# Redesigning a minibinder against a tetracycline repressor-like domain

The target is the Tetracyclin repressor-like C-terminal domain-containing protein from Gammaproteobacteria.

Target sequence: MLTDKLKSSLKNPKLNAWDSVNAYFDEAILNVSNKHRSMGCLLVNSLCESINYDKNMKKVVRGALSSIRKAIVARLKEAQSKGKLRKGVSVEFAADVLMNTLHGLRVNSRDGKNAKQLKELIKHSVNTLKK

Starting binder sequence: MSEFREVAEELARVKPKVKSRRFRRRFLIVISAVQLSDDPDQAEGFVRGLYEAWEDDGQREPPVVEVFRRLLRRLRRLRR

Modelled complex:
């Protein structure tokens, strides 16, 4: 279930901020690398398709992606408050970097990158944000 | 808490009765969106948006209408 993935990652109170982000992206890699795709991967794919949707469905796609972004922002604020966000990096810019990385997983997977290559890309993106 | 998970599961169970392939895909999108929500107002908006779009497209399958009406009633109760 897609809801369980957020509770096991970004919304899991047992994980610290960066562990929760890494757990979420580990799940995202599995979703794009597995032929049994999860609902979260469907939302990313739907953003590109949304140009052809009616107004109501466009709002649904944007709202769902905004929910993911808000969960990421909450963890980035936690990281910042604990001195774990790189100096000079705002929470909002860090969120944009991670959302860009999330969207990029789908494109890179379609371009032939395997799970190991995707994990390395995510690790680099996260490292640019960590203190 | 699983009210949004239950709403998503109900949409998934009725999805095979949706005749339009285009709208079966839109059901999947809303199932995902509802599962990501922790706000009854937002979840209701997602389900209502799907229902209105499906109805405006001329779709009328009675089991699907029944599910939409039931889920919207359930979500409205959570707001109160």
């Amino acid at each position: 279930m897609l809801t369980d993935k957020l509770k096991s990652s970004l919304k899991n109170p047992k994980l610290n901020a960066w562990d929760s982000v890494n757990a979420y992206f580990d799940e995202a890699i599995l979703n794009v690398s597995n032929k049994h795709r999860s609902m979260g991967c469907l939302l990313v794919n739907s953003l590109c398709e949304s140009i052809n949707y009616d107004k109501n469905m466009k709002k649904v796609v944007r709202g769902a992606l905004s929910s993911i972004r808000k969960a990421i922002v909450a963890r980035l604020k936690e990281a910042q408050s604990k001195g774990k966000l790189r100096k000079g990096v705002s929470v909002e810019f860090a969120a944009d970097v991670l959302m860009n990385t999330l969207h990029g997983l789908r494109v890179n997977s379609r371009d032939g990158k395997n799970a190991k290559q995707l994990k390395e890309l995510i690790k680099h993106s996260v490292n640019t944000l960590k203190k | 808490m699983s009210e949004f998970r239950e709403v998503a599961e109900e949409l998934a169970r009725v999805k095979p009765k949706v005749k339009s392939r285009r709208f079966r895909r839109r059901f999947l999108i809303v199932i995902s969106a509802v599962q990501l929500s922790d706000d009854p107002d937002q979840a209701e908006g997602f389900v209502r948006g799907l229902y209105e779009a499906w109805e405006d497209d001329g779709q009328r399958e009675p089991p699907v209408v029944e599910v939409f009406r039931r889920l919207l009633r359930r979500l409205r109760r959570l707001r109160r």

Every structure and binding outcome here comes from computation rather than measurement.

## Round 1: V30L and D38G

The V30L and D38G replacements severely compromise predicted affinity. In the starting binder, V30 on helix 2 rests against target M57 and V60, while loop residue D38 forms a salt bridge with target K11. Leucine adds bulk and glycine removes the charge. Either could be responsible, and the variant has no reliable pose to distinguish them. The starting design remains the current lead.

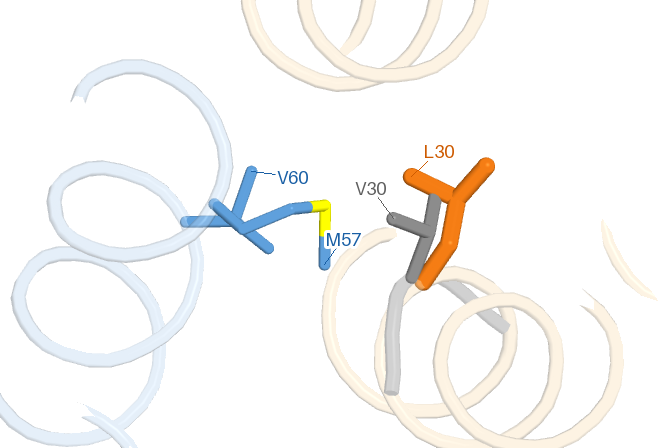
V30L overlaid on the earlier pose near target M57 and V60, with the old side chain gray, the new one orange and target residues blue. These views use one predicted model apiece and draw its polar contacts as dashes; a bond that most other predictions lack is treated as absent in the text.

## Round 2: L36A

The L36A variant is predicted to bind less tightly than the current lead. Binder L36, on helix 2, lies against target L2, L6, A64 and I68. The variant cannot be placed with confidence, but alanine is probably too short to cover this hydrophobic patch. Leucine stays.

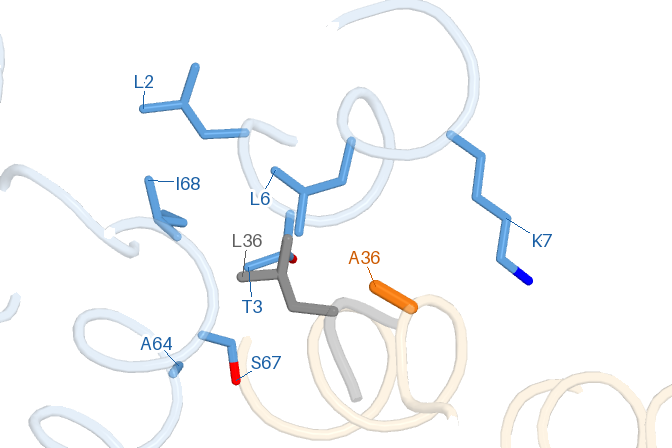
L36A beside target L2, L6, A64 and I68.

## Round 3: R26F, D38Y and Q42L

With R26F, D38Y and Q42L, the design is modelled as a much poorer binder. Binder R26 on helix 2 touches target Y53 and M57, D38 pairs with target K11, and Q42 on helix 3 hydrogen-bonds to target S67. Tyrosine cannot form that salt bridge, nor leucine that hydrogen bond. No dependable pose emerges to apportion the loss, and all three are dropped.

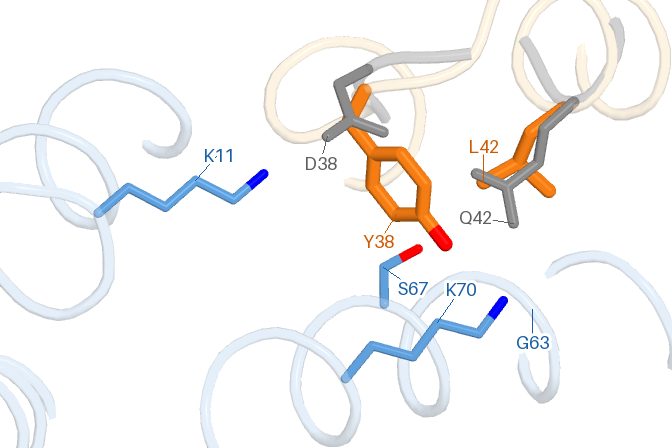
D38Y and Q42L overlaid on the earlier pose near target K11, S67 and K70.

## Round 4: R5I and R25E

Should R5I and R25E be adopted, the target is expected to be held more weakly. Binder R5 on helix 1 touches target M1 and pairs with target D4, while R25 on helix 2 pairs with target E49. Both salt bridges become impossible, and E25 may repel E49, although the new pose is too uncertain to confirm this. Neither is kept.

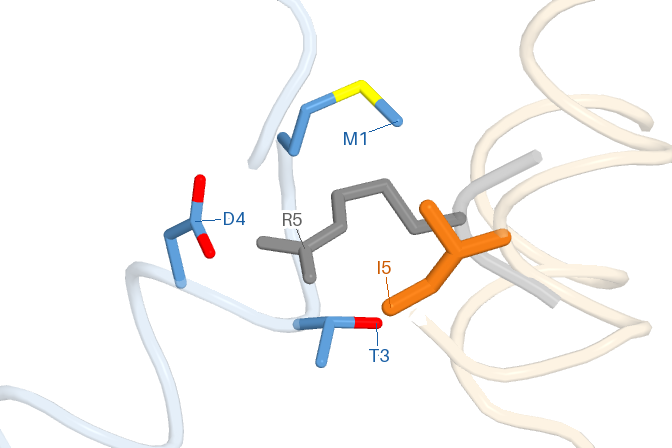
R5I beside target M1, T3 and D4.

## Round 5: I29Y and V30P

In silico, I29Y with V30P looks like a major downgrade. Binder I29 nestles among target L42, S46, Y53 and M57, next to the patch that V30 covers. Tyrosine may be too large for that space, and proline tends to disrupt a helix. Without a trustworthy pose, both explanations remain inferences. The current lead stands.

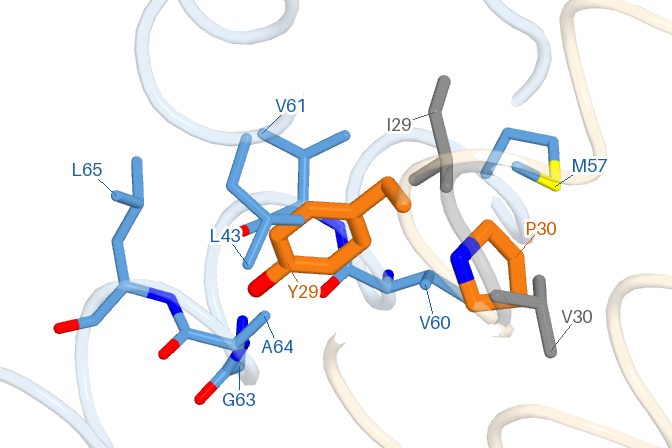
I29Y and V30P overlaid on the earlier pose near target L43, M57, V60 and V61.

## Round 6: R5S, S32V and Q42Y

Together, R5S, S32V and Q42Y push predicted binding sharply downward. Binder S32 on helix 2 touches target M39 and L43 and hydrogen-bonds to the M39 backbone, which valine's side chain cannot do. The other replacements remove the groups that engage target D4 and S67. The variant has no convincing pose, so the cause is unresolved and the set is discarded.

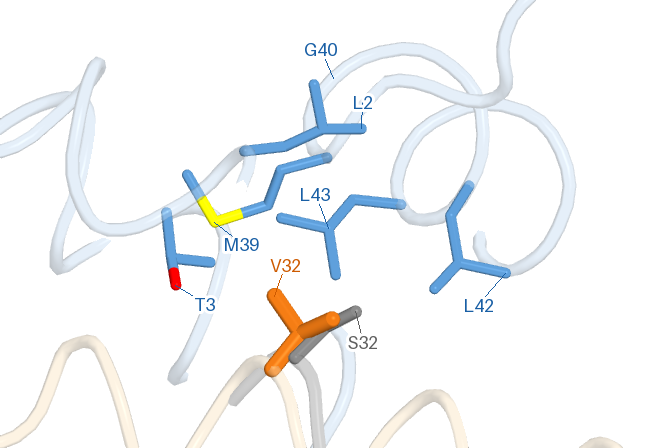
S32V beside target M39, L42 and L43.

## Round 7: R5D

The R5D replacement leaves predicted affinity essentially unchanged. Binder D5 gives up the arginine's contacts with target M1 and D4 and only grazes target T3. That salt bridge therefore seems dispensable, which casts suspicion on the replacements accompanying position 5 in rounds 4 and 6. R5D is not carried forward.

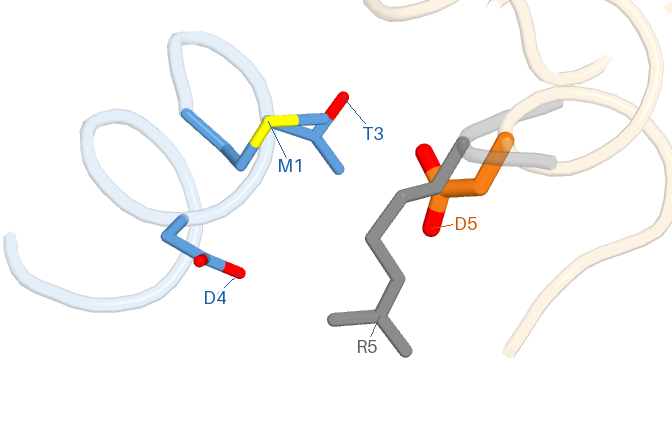
R5D beside target M1, T3 and D4.

## Round 8: G49L

The G49L variant is predicted to bind more tightly than the current lead. Binder G49 on helix 3 scarcely reaches target N56, whereas leucine lies against target N56, K59 and V60. It probably fills vacant space at the interface, and it also favors a helix more than glycine does. This variant becomes the current lead.

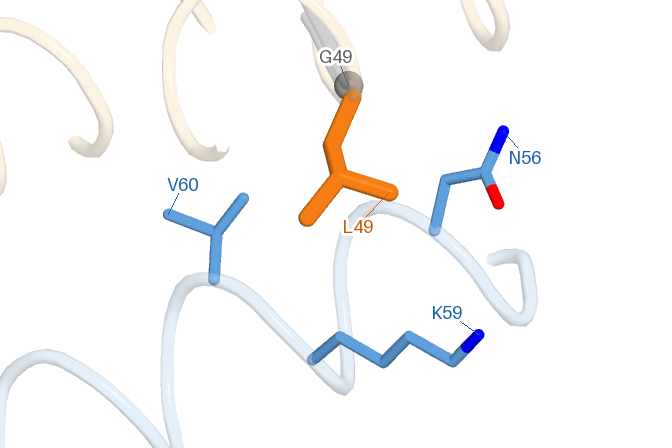
G49L beside target N56, K59 and V60.

## Round 9: R26F and A53S

With R26F and A53S, the design is modelled as an improved binder. Binder F26 keeps the contacts with target Y53 and M57, an aromatic and a hydrophobic residue well suited to its ring, but loses the salt bridge that R26 makes to target D54 in the current lead. On helix 3, A53S trades contact with target M57 for a hydrogen bond to that same D54.

The two may be complementary, though neither is tested alone. Both are carried forward, and the result suggests that R26F need not have caused the loss in round 3.

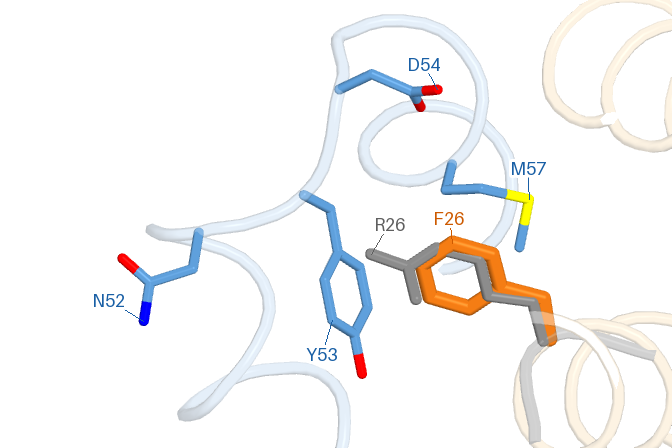
R26F beside target Y53, D54 and M57.

## Round 10: I29Q and A33Y

Should I29Q and A33Y be adopted, the target is expected to be held far more weakly. Glutamine puts a polar amide in the largely hydrophobic site of binder I29. Binder A33, also on helix 2, lightly touches target V60 and A64, and there may be no room for tyrosine. No reliable pose settles the matter, and neither is kept.

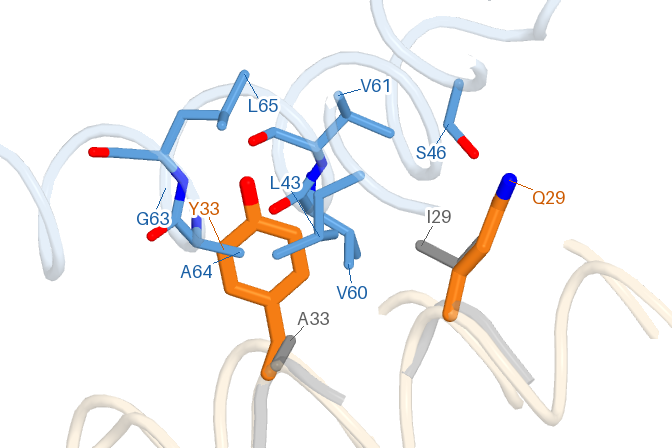
I29Q and A33Y overlaid on the earlier pose near target L43, S46, V60 and A64.

## Round 11: F4A, R5S and S37A

In silico, the combination of F4A, R5S and S37A looks like an upgrade. On binder helix 1, F4 has no stable target contact, but A4 settles against target L2. R5 now only brushes target D4, whereas S5 hydrogen-bonds to it through both side chain and backbone. In the loop, A37 grazes target L2 and T3, where S37 has no lasting contact.

Elsewhere, binder S2 gains a hydrogen bond to target D4, and binder Q35 exchanges its bond to target T3 for backbone pairing with D4 and K5. Binder V30 loses target M57, and L36 loses target L2. Smaller side chains may let the target's N-terminus lie closer, though no single replacement can take the credit. All three enter the current lead.

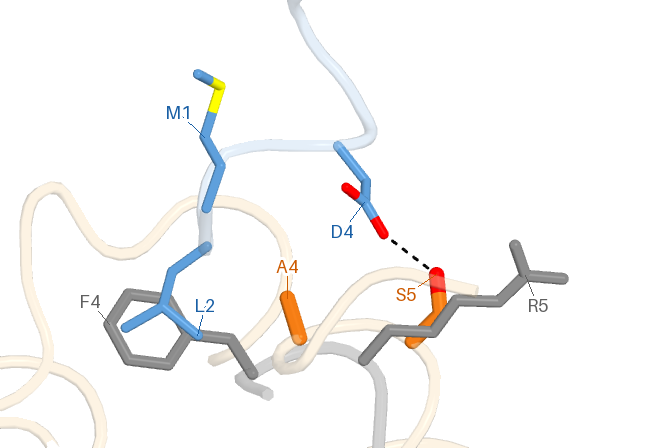
R5S and F4A beside target M1, L2 and D4.

## Round 12: S2L and F26N

Together, S2L and F26N push predicted binding downward. Near the binder's N-terminus, L2 cannot reproduce the serine's hydrogen bond to target D4, and the backbone bonds from binder S5 and Q35 also disappear. Binder N26 keeps target M57 but loses Y53. New contacts from binder V30 to target M57 and from L36 to target K7 apparently do not compensate, and both replacements are dropped.

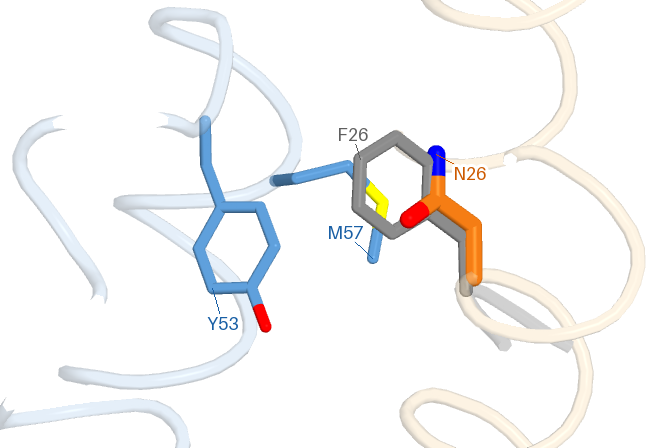
F26N beside target Y53 and M57.

## Round 13: K19R

The K19R replacement has little effect on predicted affinity. Neither side chain makes a persistent target contact from this binder loop, and the charge is conserved. The current lead is unchanged.

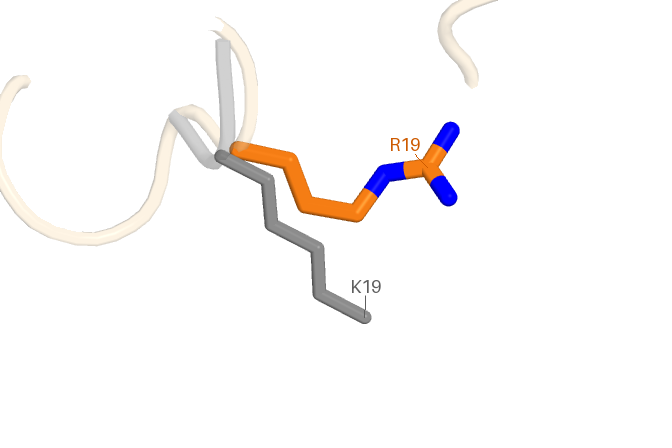
K19R, with no target residue near enough to draw.

## Round 14: F26N, L28D and F46S

The variant with F26N, L28D and F46S is predicted to bind less tightly than the current lead. Binder N26 again loses target Y53. On helix 3, F46 covers target V60, G63 and A64, but serine reaches only V60. On helix 2, L28 skims target L42, and D28 puts a charge beside hydrophobic M39 and L42. Reduced nonpolar contact is a plausible shared cause, and none is kept.

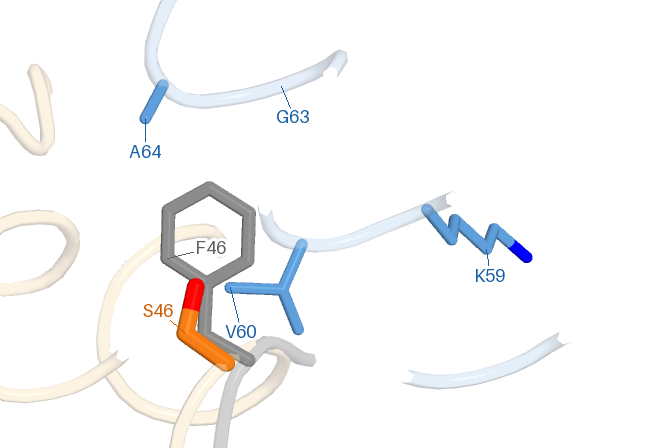
F46S beside target V60, G63 and A64.

## Round 15: A4H

Variant A4H is modelled as a poorer binder. Histidine loses the alanine's contact with target L2, and binder S2 and S5 lose their hydrogen bonds to target D4, although binder L49 and S53 gain bonds to target N56. Like the original phenylalanine, histidine finds no stable partner, suggesting that a ring here hinders close approach. Alanine stays.

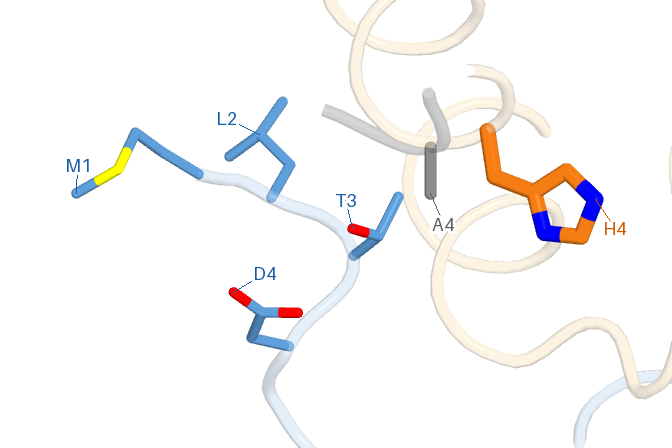
A4H beside target M1, L2 and D4.

## Round 16: S32E, P40A and R80Q

Should S32E, P40A and R80Q be adopted, the target is expected to be held about as tightly. Binder E32 keeps target L43, loses M39 and forms a salt bridge with target K5, while the bridge from binder D38 to target K11 disappears. On helix 3, P40A loosens contact with target L2. The binder's terminal position 80 has no steady contact either way. Gains and losses may cancel, and the current lead is retained.

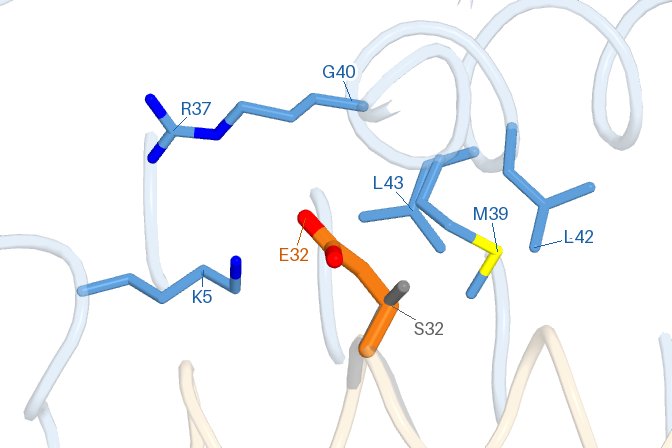
S32E beside target K5, M39 and L43.

## The final design

The best design carries F4A, R5S, R26F, S37A, G49L and A53S. It is predicted to bind far better than the starting binder, with a confidently modelled interface.

Final binder sequence: MSEASEVAEELARVKPKVKSRRFRRFFLIVISAVQLADDPDQAEGFVRLLYESWEDDGQREPPVVEVFRRLLRRLRRLRR

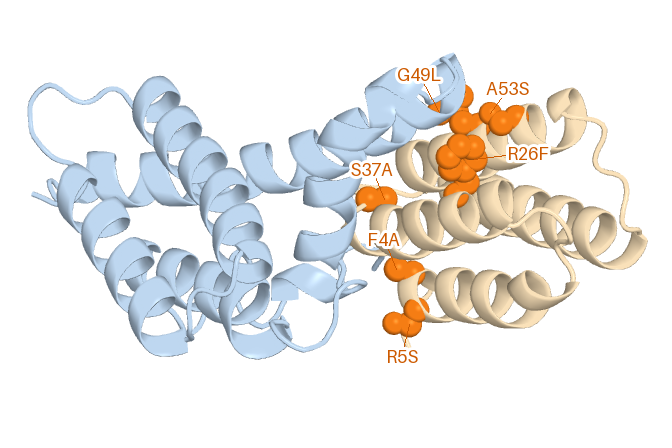
The final complex, with the target pale blue, the binder pale orange and side chains changed from the start as orange spheres.

## What this target wants from a binder

The predictions favor a hydrophobic center on binder helices 2 and 3. Single replacements support leucine at 36, against target L6 and I68, and at 49, against target N56, K59 and V60. Combined replacements suggest keeping I29 and V30 against the surface around target M57 and V60, F26 beside target Y53, and F46 over target G63 and A64.

At the target's N-terminus, the models favor small binder residues: alanine at 4 against target L2, and serines at 2 and 5 bonding to target D4. Around the rim, the preferred design pairs binder R25 with target E49, D38 with K11 and K70, Q42 with S67, and S53 with D54, though none of these is tested alone.

The predictions discourage shortening binder L36 or placing a ring at position 4. More tentatively, they argue against proline within helix 2, bulky residues at 29, 30 or 33, and polar replacements for the hydrophobic side chains at 26, 29 and 46.